Scientist: The target is a type II toxin-antitoxin system RelE/ParE family toxin from Streptomycetaceae: MSRYRITYSHRAETGLASLAPGVRTQVESQIARSVGNDPYGHGSAPVGKDKDLRDATIGRFVIIRYKITSNALVVTVLRAVAPW

The starting nanobody, numbered sequentially along its chain, is: QVQLVESGGGVVQTGDSLMLSCTVSGHTSSIDIVGWFRQTPRKQREFVAAILVESGIAIYGNSVKGRFTVSRDNAKNMVYLRMNSLKPEDTAVYFCAVLIFTDDESDSLNGYDYWGQGTQVTVSS

Predicted starting complex, target first:
Amino acid sequence: MSRYRITYSHRAETGLASLAPGVRTQVESQIARSVGNDPYGHGSAPVGKDKDLRDATIGRFVIIRYKITSNALVVTVLRAVAPW
Amino acid sequence: QVQLVESGGGVVQTGDSLMLSCTVSGHTSSIDIVGWFRQTPRKQREFVAAILVESGIAIYGNSVKGRFTVSRDNAKNMVYLRMNSLKPEDTAVYFCAVLIFTDDESDSLNGYDYWGQGTQVTVSS
């Protein structure tokens, strides 16, 4: 389905667990469709100088930080945070 | 420790613009998110905007989207909230706050780690 396989670190899973279950499902689905198909684009930005470490917003209320391993076609979500 | 000082509050008219500043001092190298919140006496504290300081990614509350812009100047350890098209409903005490990503499991459950004292914004009709 998506071009990149999405994996989640333990901390990202903890962050997602703080969301209501229906919201979590929507956030995970949106990550797969957006980041999974174009992890360098669509409103993401690099963290400092590392082009493969990126931040993005998902669903207006969730911020994610993720790492791209492009030679393996994998995105690892490192953190997921609701800003409130 | 991190200390936060808001500035730039005041009394303005409906339709005016105002820019708030958040000066961050102390152990600033580990700061991940600076957020803006506002409080009126009779309501719960409302999320306004936040910025990830390293990437510049910003997120906005629904009531301010399109009117407010958050930005940062990392060299000065400052974060700004530019408020355009102000309405009487924007009247509140505005606070900045810092969130630091930690290595422990409670990152996303702890809320913001440090808070400023607040600056009053009053929008007259």
């Amino acid at each position: 389905m998506s071009r990149y396989r999405i994996t989640y670190s333990h901390r990202a899973e903890t962050g997602l667990a703080s969301l209501a279950p229906g919201v979590r499902t929507q956030v995970e689905s949106q990550i797969a469709r957006s980041v999974g198909n174009d992890p360098y684009g669509h409103g993401s930005a690099p963290v400092g100088k590392d082009k493969d470490l990126r931040d993005a917003t998902i669903g207006r209320f969730v911020i994610i930080r993720y790492k791209i391993t492009s030679n393996a076609l994998v995105v690892t979500v490192l953190r997921a945070v609701a800003p409130w | 420790q991190v200390q936060l000082v808001e500035s730039g509050g005041g009394v303005v008219q409906t339709g005016d613009s105002l820019m708030l500043s958040c000066t961050v001092s102390g152990h600033t190298s580990s700061i991940d998110i600076v957020g803006w919140f506002r409080q009126t006496p009779r309501k719960q504290r409302e999320f306004v905007a936040a910025i990830l300081v390293e990437s510049g990614i910003a997120i906005y509350g629904n009531s301010v989207k399109g009117r407010f812009t958050v930005s940062r100047d990392n060299a000065k350890n400052m974060v700004y909230l530019r408020m355009n098209s102000l309405k009487p409903e924007d009247t509140a005490v505005y606070f900045c706050a810092v969130l630091i990503f930690t290595d422990d499991e409670s990152d996303s459950l702890n809320g913001y780690d440090y808070w400023g004292q607040g600056t009053q914004v009053t929008v007259s009709s």

Colleague: All structures and binding effects here are computed predictions, not measurements.

Scientist: What does L52I do in the binder's CDR2?

Colleague: The modelled interface deteriorates sharply. Isoleucine packs on target D55 and I63 as leucine does, but binder S55 loses target A45 and V47, and binder I57 loses target S44. Branching nearer the backbone may shift the loop.

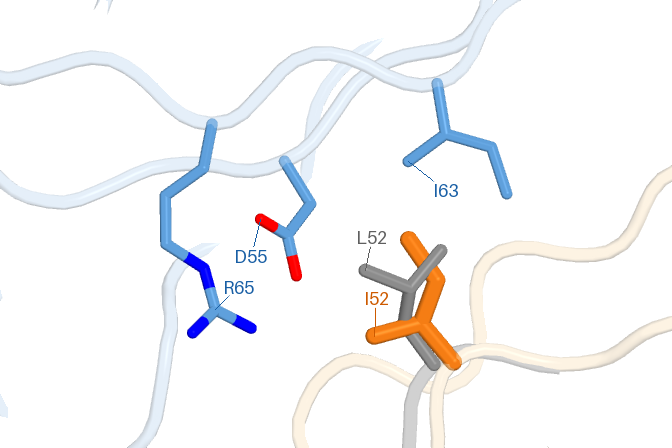
L52I near target D55, I63 and R65, with the old side chain gray, the new one orange and target residues blue. Throughout, dashed lines are the polar contacts of just the one model drawn; the discussion ignores those that don't recur across predictions.

Scientist: And S106D, in CDR3?

Colleague: The ranking is about level, and the baseline stays. Serine has no steady contact, and aspartate only grazes target T14.

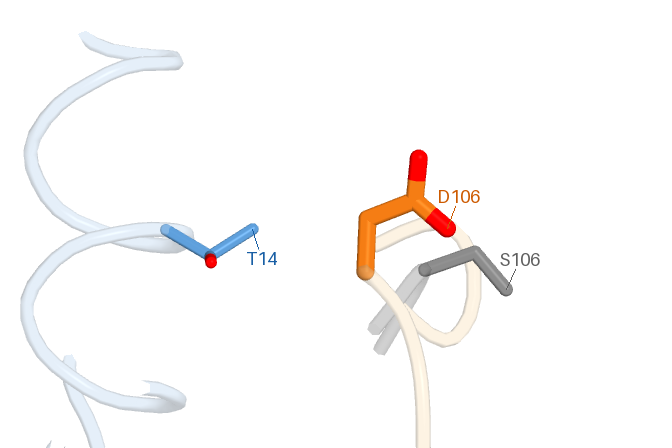
S106D beside target T14.

Scientist: How about D107I next door?

Colleague: It is predicted to impair binding. Aspartate forms a salt bridge with target R79, while isoleucine finds no lasting partner. Binder D32 picks up R79, apparently without making up for that loss and for thinner CDR2 packing.

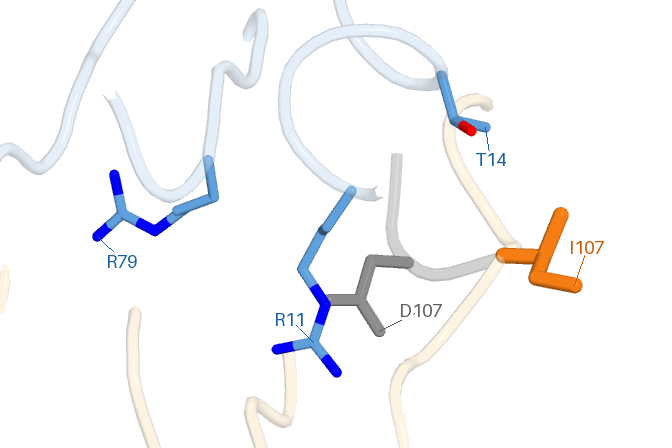
D107I with target R11, T14 and R79.

Scientist: What comes of A58D in CDR2?

Colleague: The modelled interface is essentially unchanged, so alanine stays. Either residue merely brushes target T57.

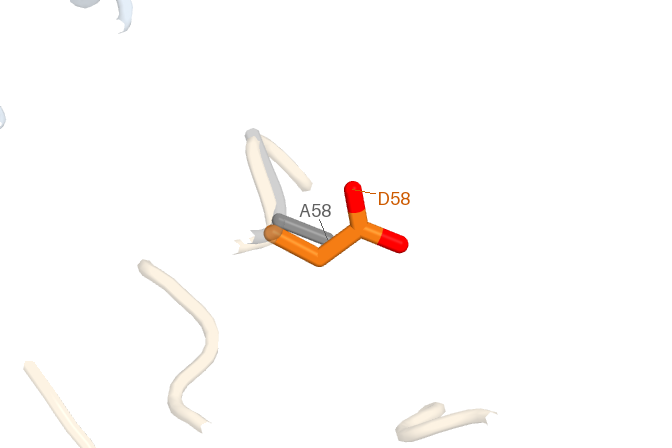
A58D, with no target residue close enough to draw.

Scientist: And I57V beside it?

Colleague: This variant ranks higher and becomes the baseline. Valine keeps target D55 and A56 but gives up S44 and A45, while binder E54 gains packing on target G48. The smaller side chain may let CDR2 settle better, though the contacts alone don't explain the gain.

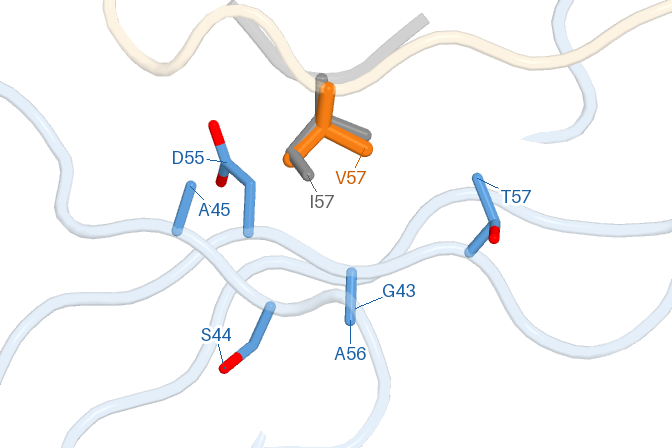
I57V among target S44, A45, D55 and A56.

Scientist: What about E54K in CDR2 together with S108G in CDR3?

Colleague: The pair is predicted to improve binding, and both carry forward. Binder K54 still packs on target V47 and adds a backbone-to-backbone hydrogen bond with G48, despite lying near the like charge of target R65. Glycine sheds serine's faint contacts with target T14, G15, S18 and A80. Neither substitution can be credited alone.

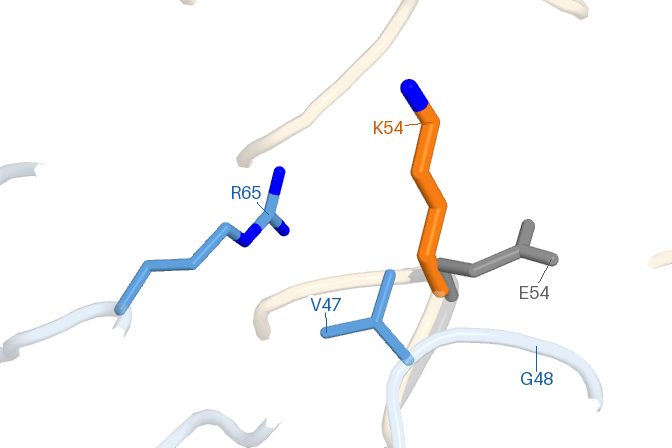
E54K with target V47, G48 and R65.

Scientist: Suppose L52K is combined with F101Q in CDR3?

Colleague: That ranks far lower, with no reliable binding pose. In the baseline, leucine packs on target D55 and I63, and phenylalanine on target R65, R79 and V81. Making both polar plausibly removes needed hydrophobic packing, but their effects can't be separated.

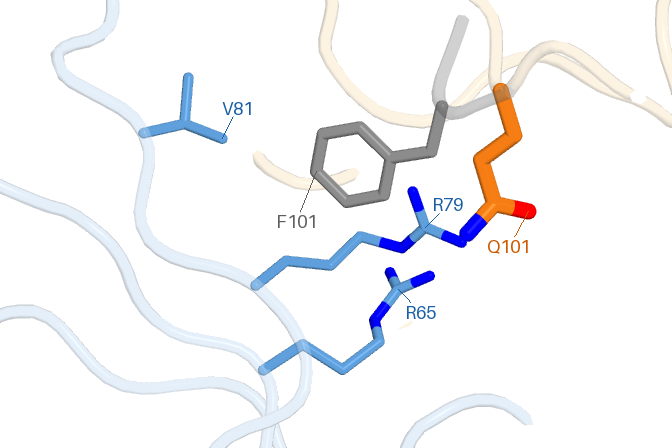
F101Q near target R65, R79 and V81, with the variant laid onto the earlier pose.

Scientist: How does V57P fare with D103S in CDR3?

Colleague: The modelled interface deteriorates. Proline trades target D55 and A56 for A45, while serine keeps aspartate's backbone hydrogen bond to target R11. Binder I59, T102 and E105 also lose contacts. Proline may distort CDR2, though either substitution could be responsible.

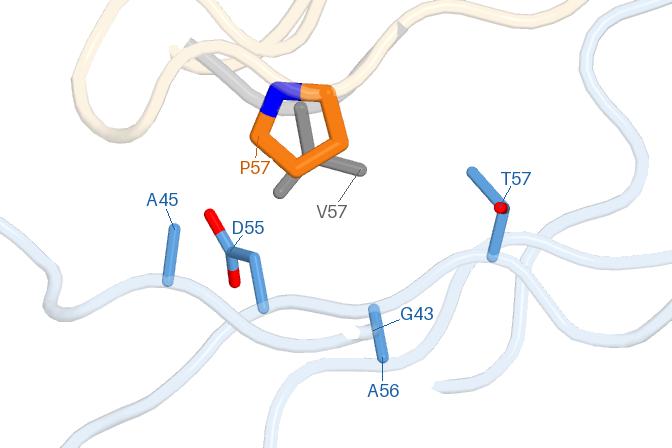
V57P with target A45, D55 and A56.

Scientist: And V57R with G108W?

Colleague: They are predicted to impair binding severely, and the model cannot place the binder with confidence. Valine sits against target D55 and A56, while glycine has no steady contact. Crowding at either site could explain it.

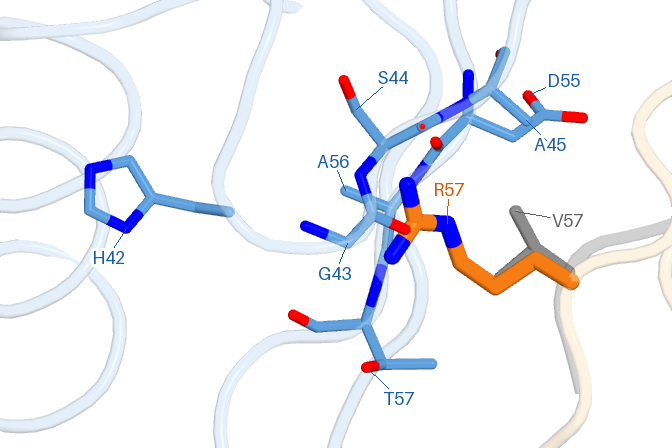
V57R near target A45, D55 and A56, with the variant laid onto the earlier pose.

Scientist: What happens with I59V in CDR2 plus Y112K in CDR3?

Colleague: The variant ranks much lower. Valine keeps target I63 and P83, exchanging T57 for F61. Lysine loses tyrosine's packing on target P83 and its hydrogen bond to that backbone, and binder F37 loses target W84. I suspect the weakened aromatic contacts, but the tyrosine substitution isn't isolated.

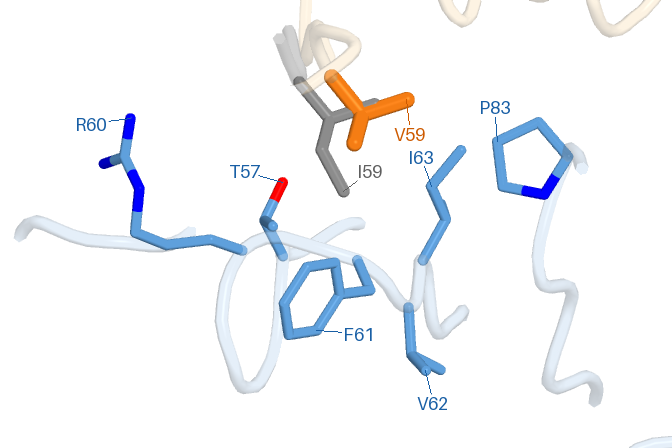
I59V with target T57, F61, I63 and P83.

Scientist: What does L109F do in CDR3?

Colleague: Predicted binding hardly changes, so leucine stays. It lightly touches target T14 and S18, whereas phenylalanine packs on target W84, a new contact with no evident net benefit.

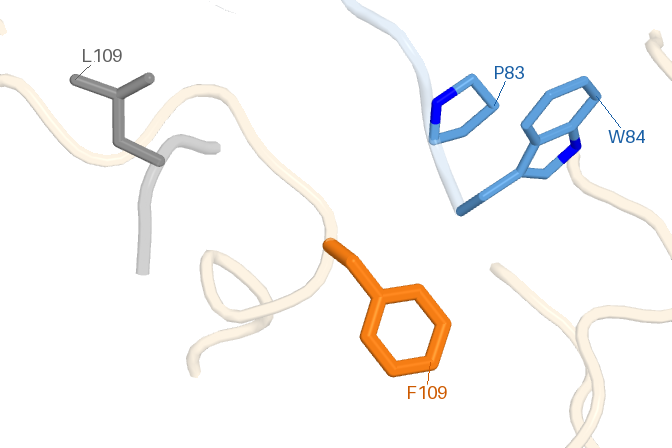
L109F beside target P83 and W84, with the old binder laid onto the new pose.

Scientist: And L99K, at the start of CDR3?

Colleague: The modelled interface improves, making this the baseline. Leucine only skims target V81, while lysine hydrogen-bonds to the backbone of target W84. Its long, positive side chain probably suits the oxygens at that chain end. Binder D32 also gains a salt bridge with target R79, and binder T102 moves its backbone hydrogen bond from target R79 to R11.

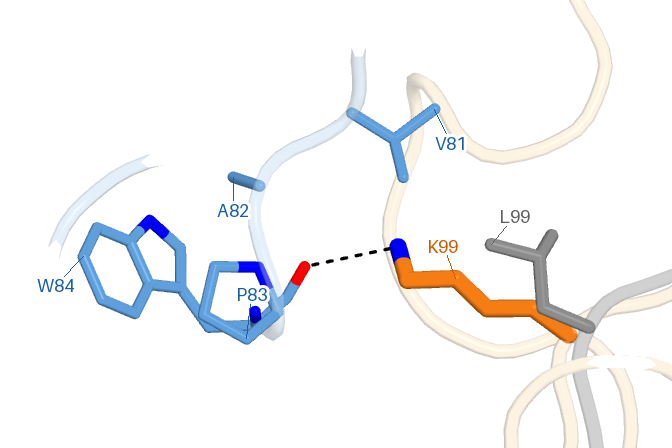
L99K with target V81, A82, P83 and W84.

Scientist: What about D103T?

Colleague: It ranks lower. Aspartate now has only slight contact with target R11, and threonine makes a backbone hydrogen bond there. But binder K99 loses its bond to target W84, and binder F101 leaves target R79 and V81 for R11. The local gain seems to come with a costly CDR3 rearrangement.

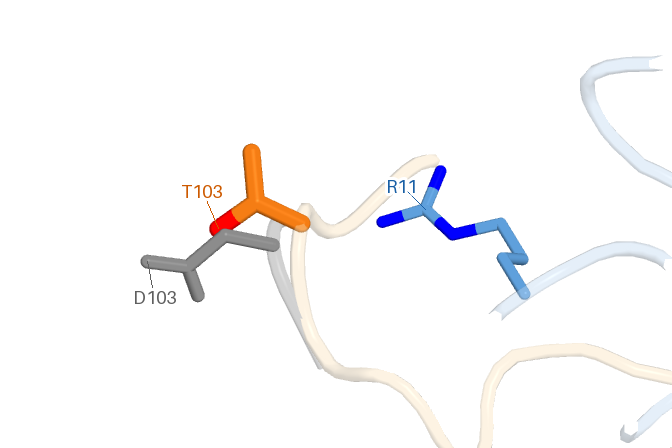
D103T beside target R11.

Scientist: How does I33P in CDR1 turn out?

Colleague: Proline is predicted to impair binding. Isoleucine's light contacts with target I63, R79 and V81 disappear, as does binder L109's packing on V81. Isoleucine may help support the neighbouring loops.

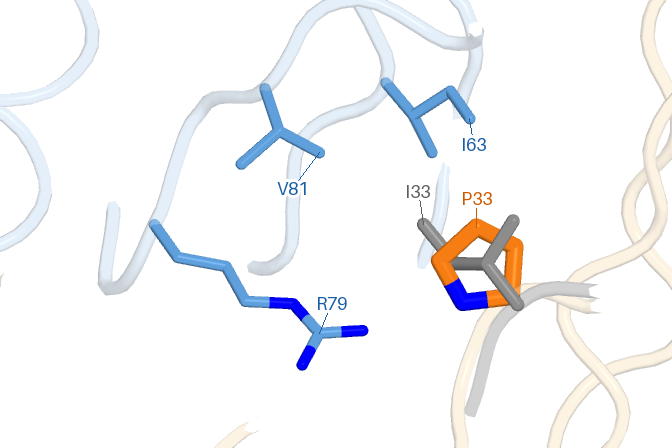
I33P with target I63, R79 and V81.

Scientist: And L109T?

Colleague: The modelled interface deteriorates. In this baseline leucine packs on target T14, G15 and V81, and the shorter, polar threonine holds none of them. Binder K99 again loses its bond to target W84, and binder F101 leaves target R79 and V81, suggesting that leucine steadies CDR3.

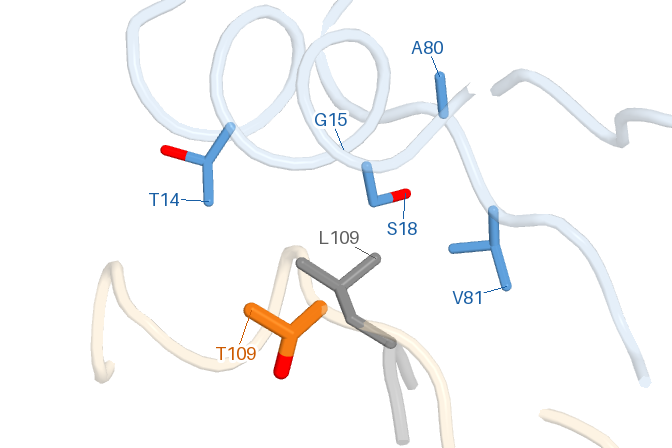
L109T with target T14, G15 and V81.

Scientist: What does G108F give?

Colleague: It ranks below the baseline. Glycine just grazes target V81, while phenylalanine packs on V81, A82 and P83. Yet the same binder K99 and F101 contacts are lost, so the ring appears to displace more useful interactions.

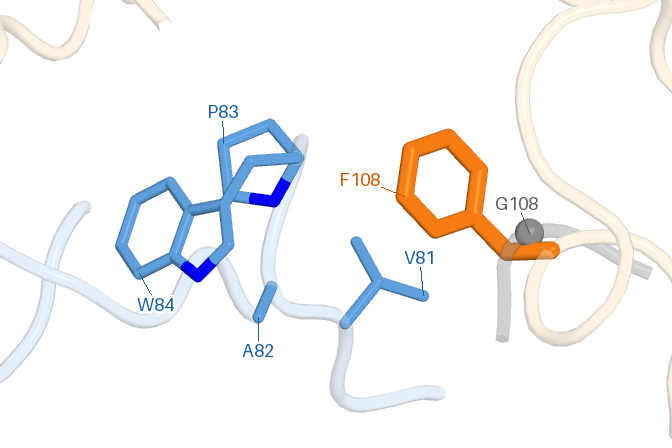
G108F with target V81, A82, P83 and W84.

Scientist: And G108I?

Colleague: That too is predicted to impair binding. Isoleucine packs elsewhere, on target R11 and T14, with the same losses at binder K99 and F101. The loop probably needs a small or flexible residue here.

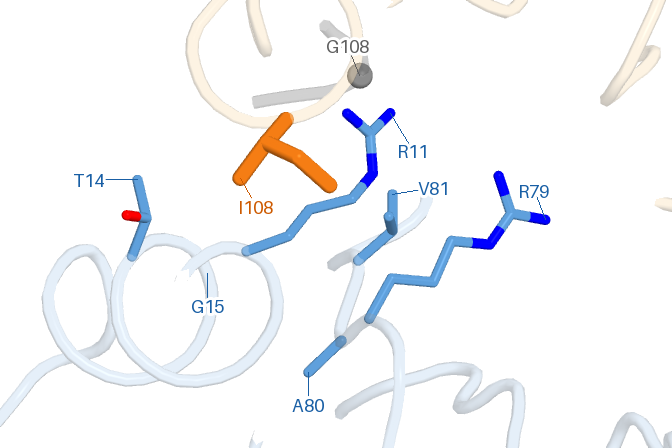
G108I with target R11, T14 and V81.

Scientist: What about F101L with L109M?

Colleague: Together they rank lower. Leucine keeps phenylalanine's packing on target R79 and V81, but methionine only brushes target G15 and S18, giving up the packing at binder position 109. The bond from binder K99 to target W84 goes, as does the salt bridge from binder D32 to target R79. Which substitution matters more is unresolved.

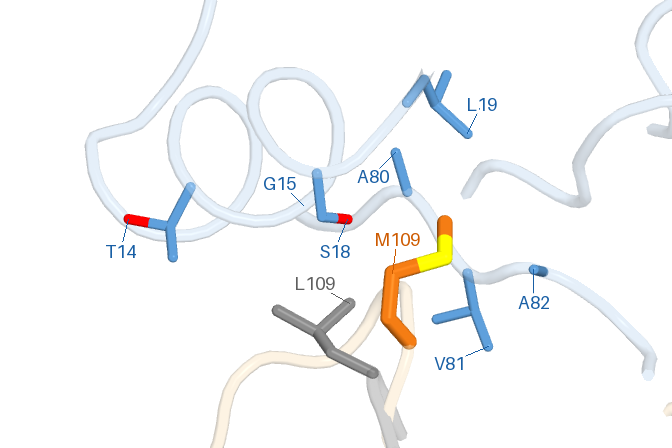
L109M with target T14, G15, S18 and V81.

Scientist: And S55D in the binder's CDR2?

Colleague: The modelled interface deteriorates drastically, leaving no trustworthy pose. Serine packs on target A45, V47 and D55 and hydrogen-bonds to that aspartate. The substitution would put two negative charges side by side, so repulsion is the likely cause.

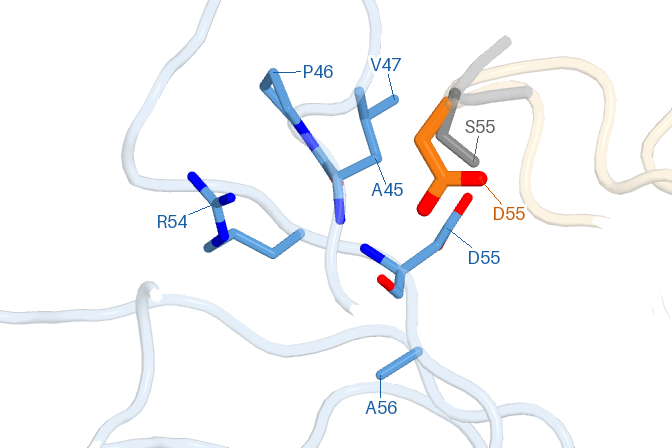
S55D near target A45, V47 and D55, with the variant laid onto the earlier pose.

Scientist: Which design is best overall?

Colleague: The baseline carrying E54K, I57V, L99K and S108G. It ranks far higher than the start and has a confidently predicted interface: QVQLVESGGGVVQTGDSLMLSCTVSGHTSSIDIVGWFRQTPRKQREFVAAILVKSGVAIYGNSVKGRFTVSRDNAKNMVYLRMNSLKPEDTAVYFCAVKIFTDDESDGLNGYDYWGQGTQVTVSS

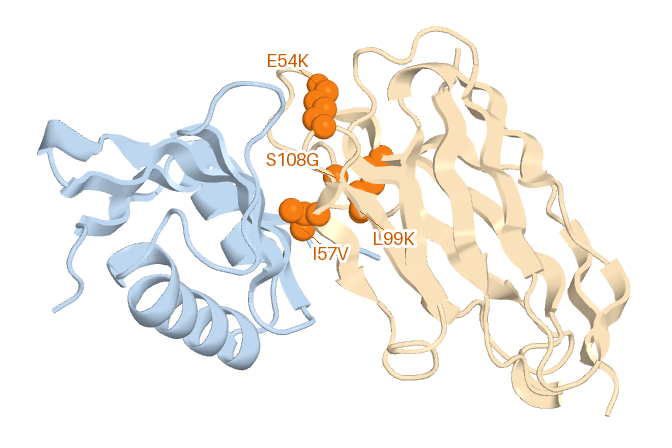
The whole final complex, target pale blue and binder pale orange, with side chains that differ from the start as orange spheres.

Scientist: So what does this target want from a binder?

Colleague: Around target D55, the predictions favor a closely fitted CDR2: leucine at binder 52, a small hydrogen-bonding serine at 55 and a compact valine at 57. Target P83 and W84 are met by binder aromatics F37, F47 and Y112, with I59 packing on P83 and K99 bonding to the backbone of W84. Binder F101 and L109 supply hydrophobic packing on target V81, extending to R79 and to T14 and G15 respectively. Acidic residues suit the target's arginines, with binder D32 pairing with R65 and R79, and aspartate preferred to isoleucine at binder 107.

The predictions argue against negative charge at binder 55, isoleucine at 52, proline at 33, threonine at 103 or 109, and bulk at 108. An added contact is a poor trade when it displaces binder K99 and F101.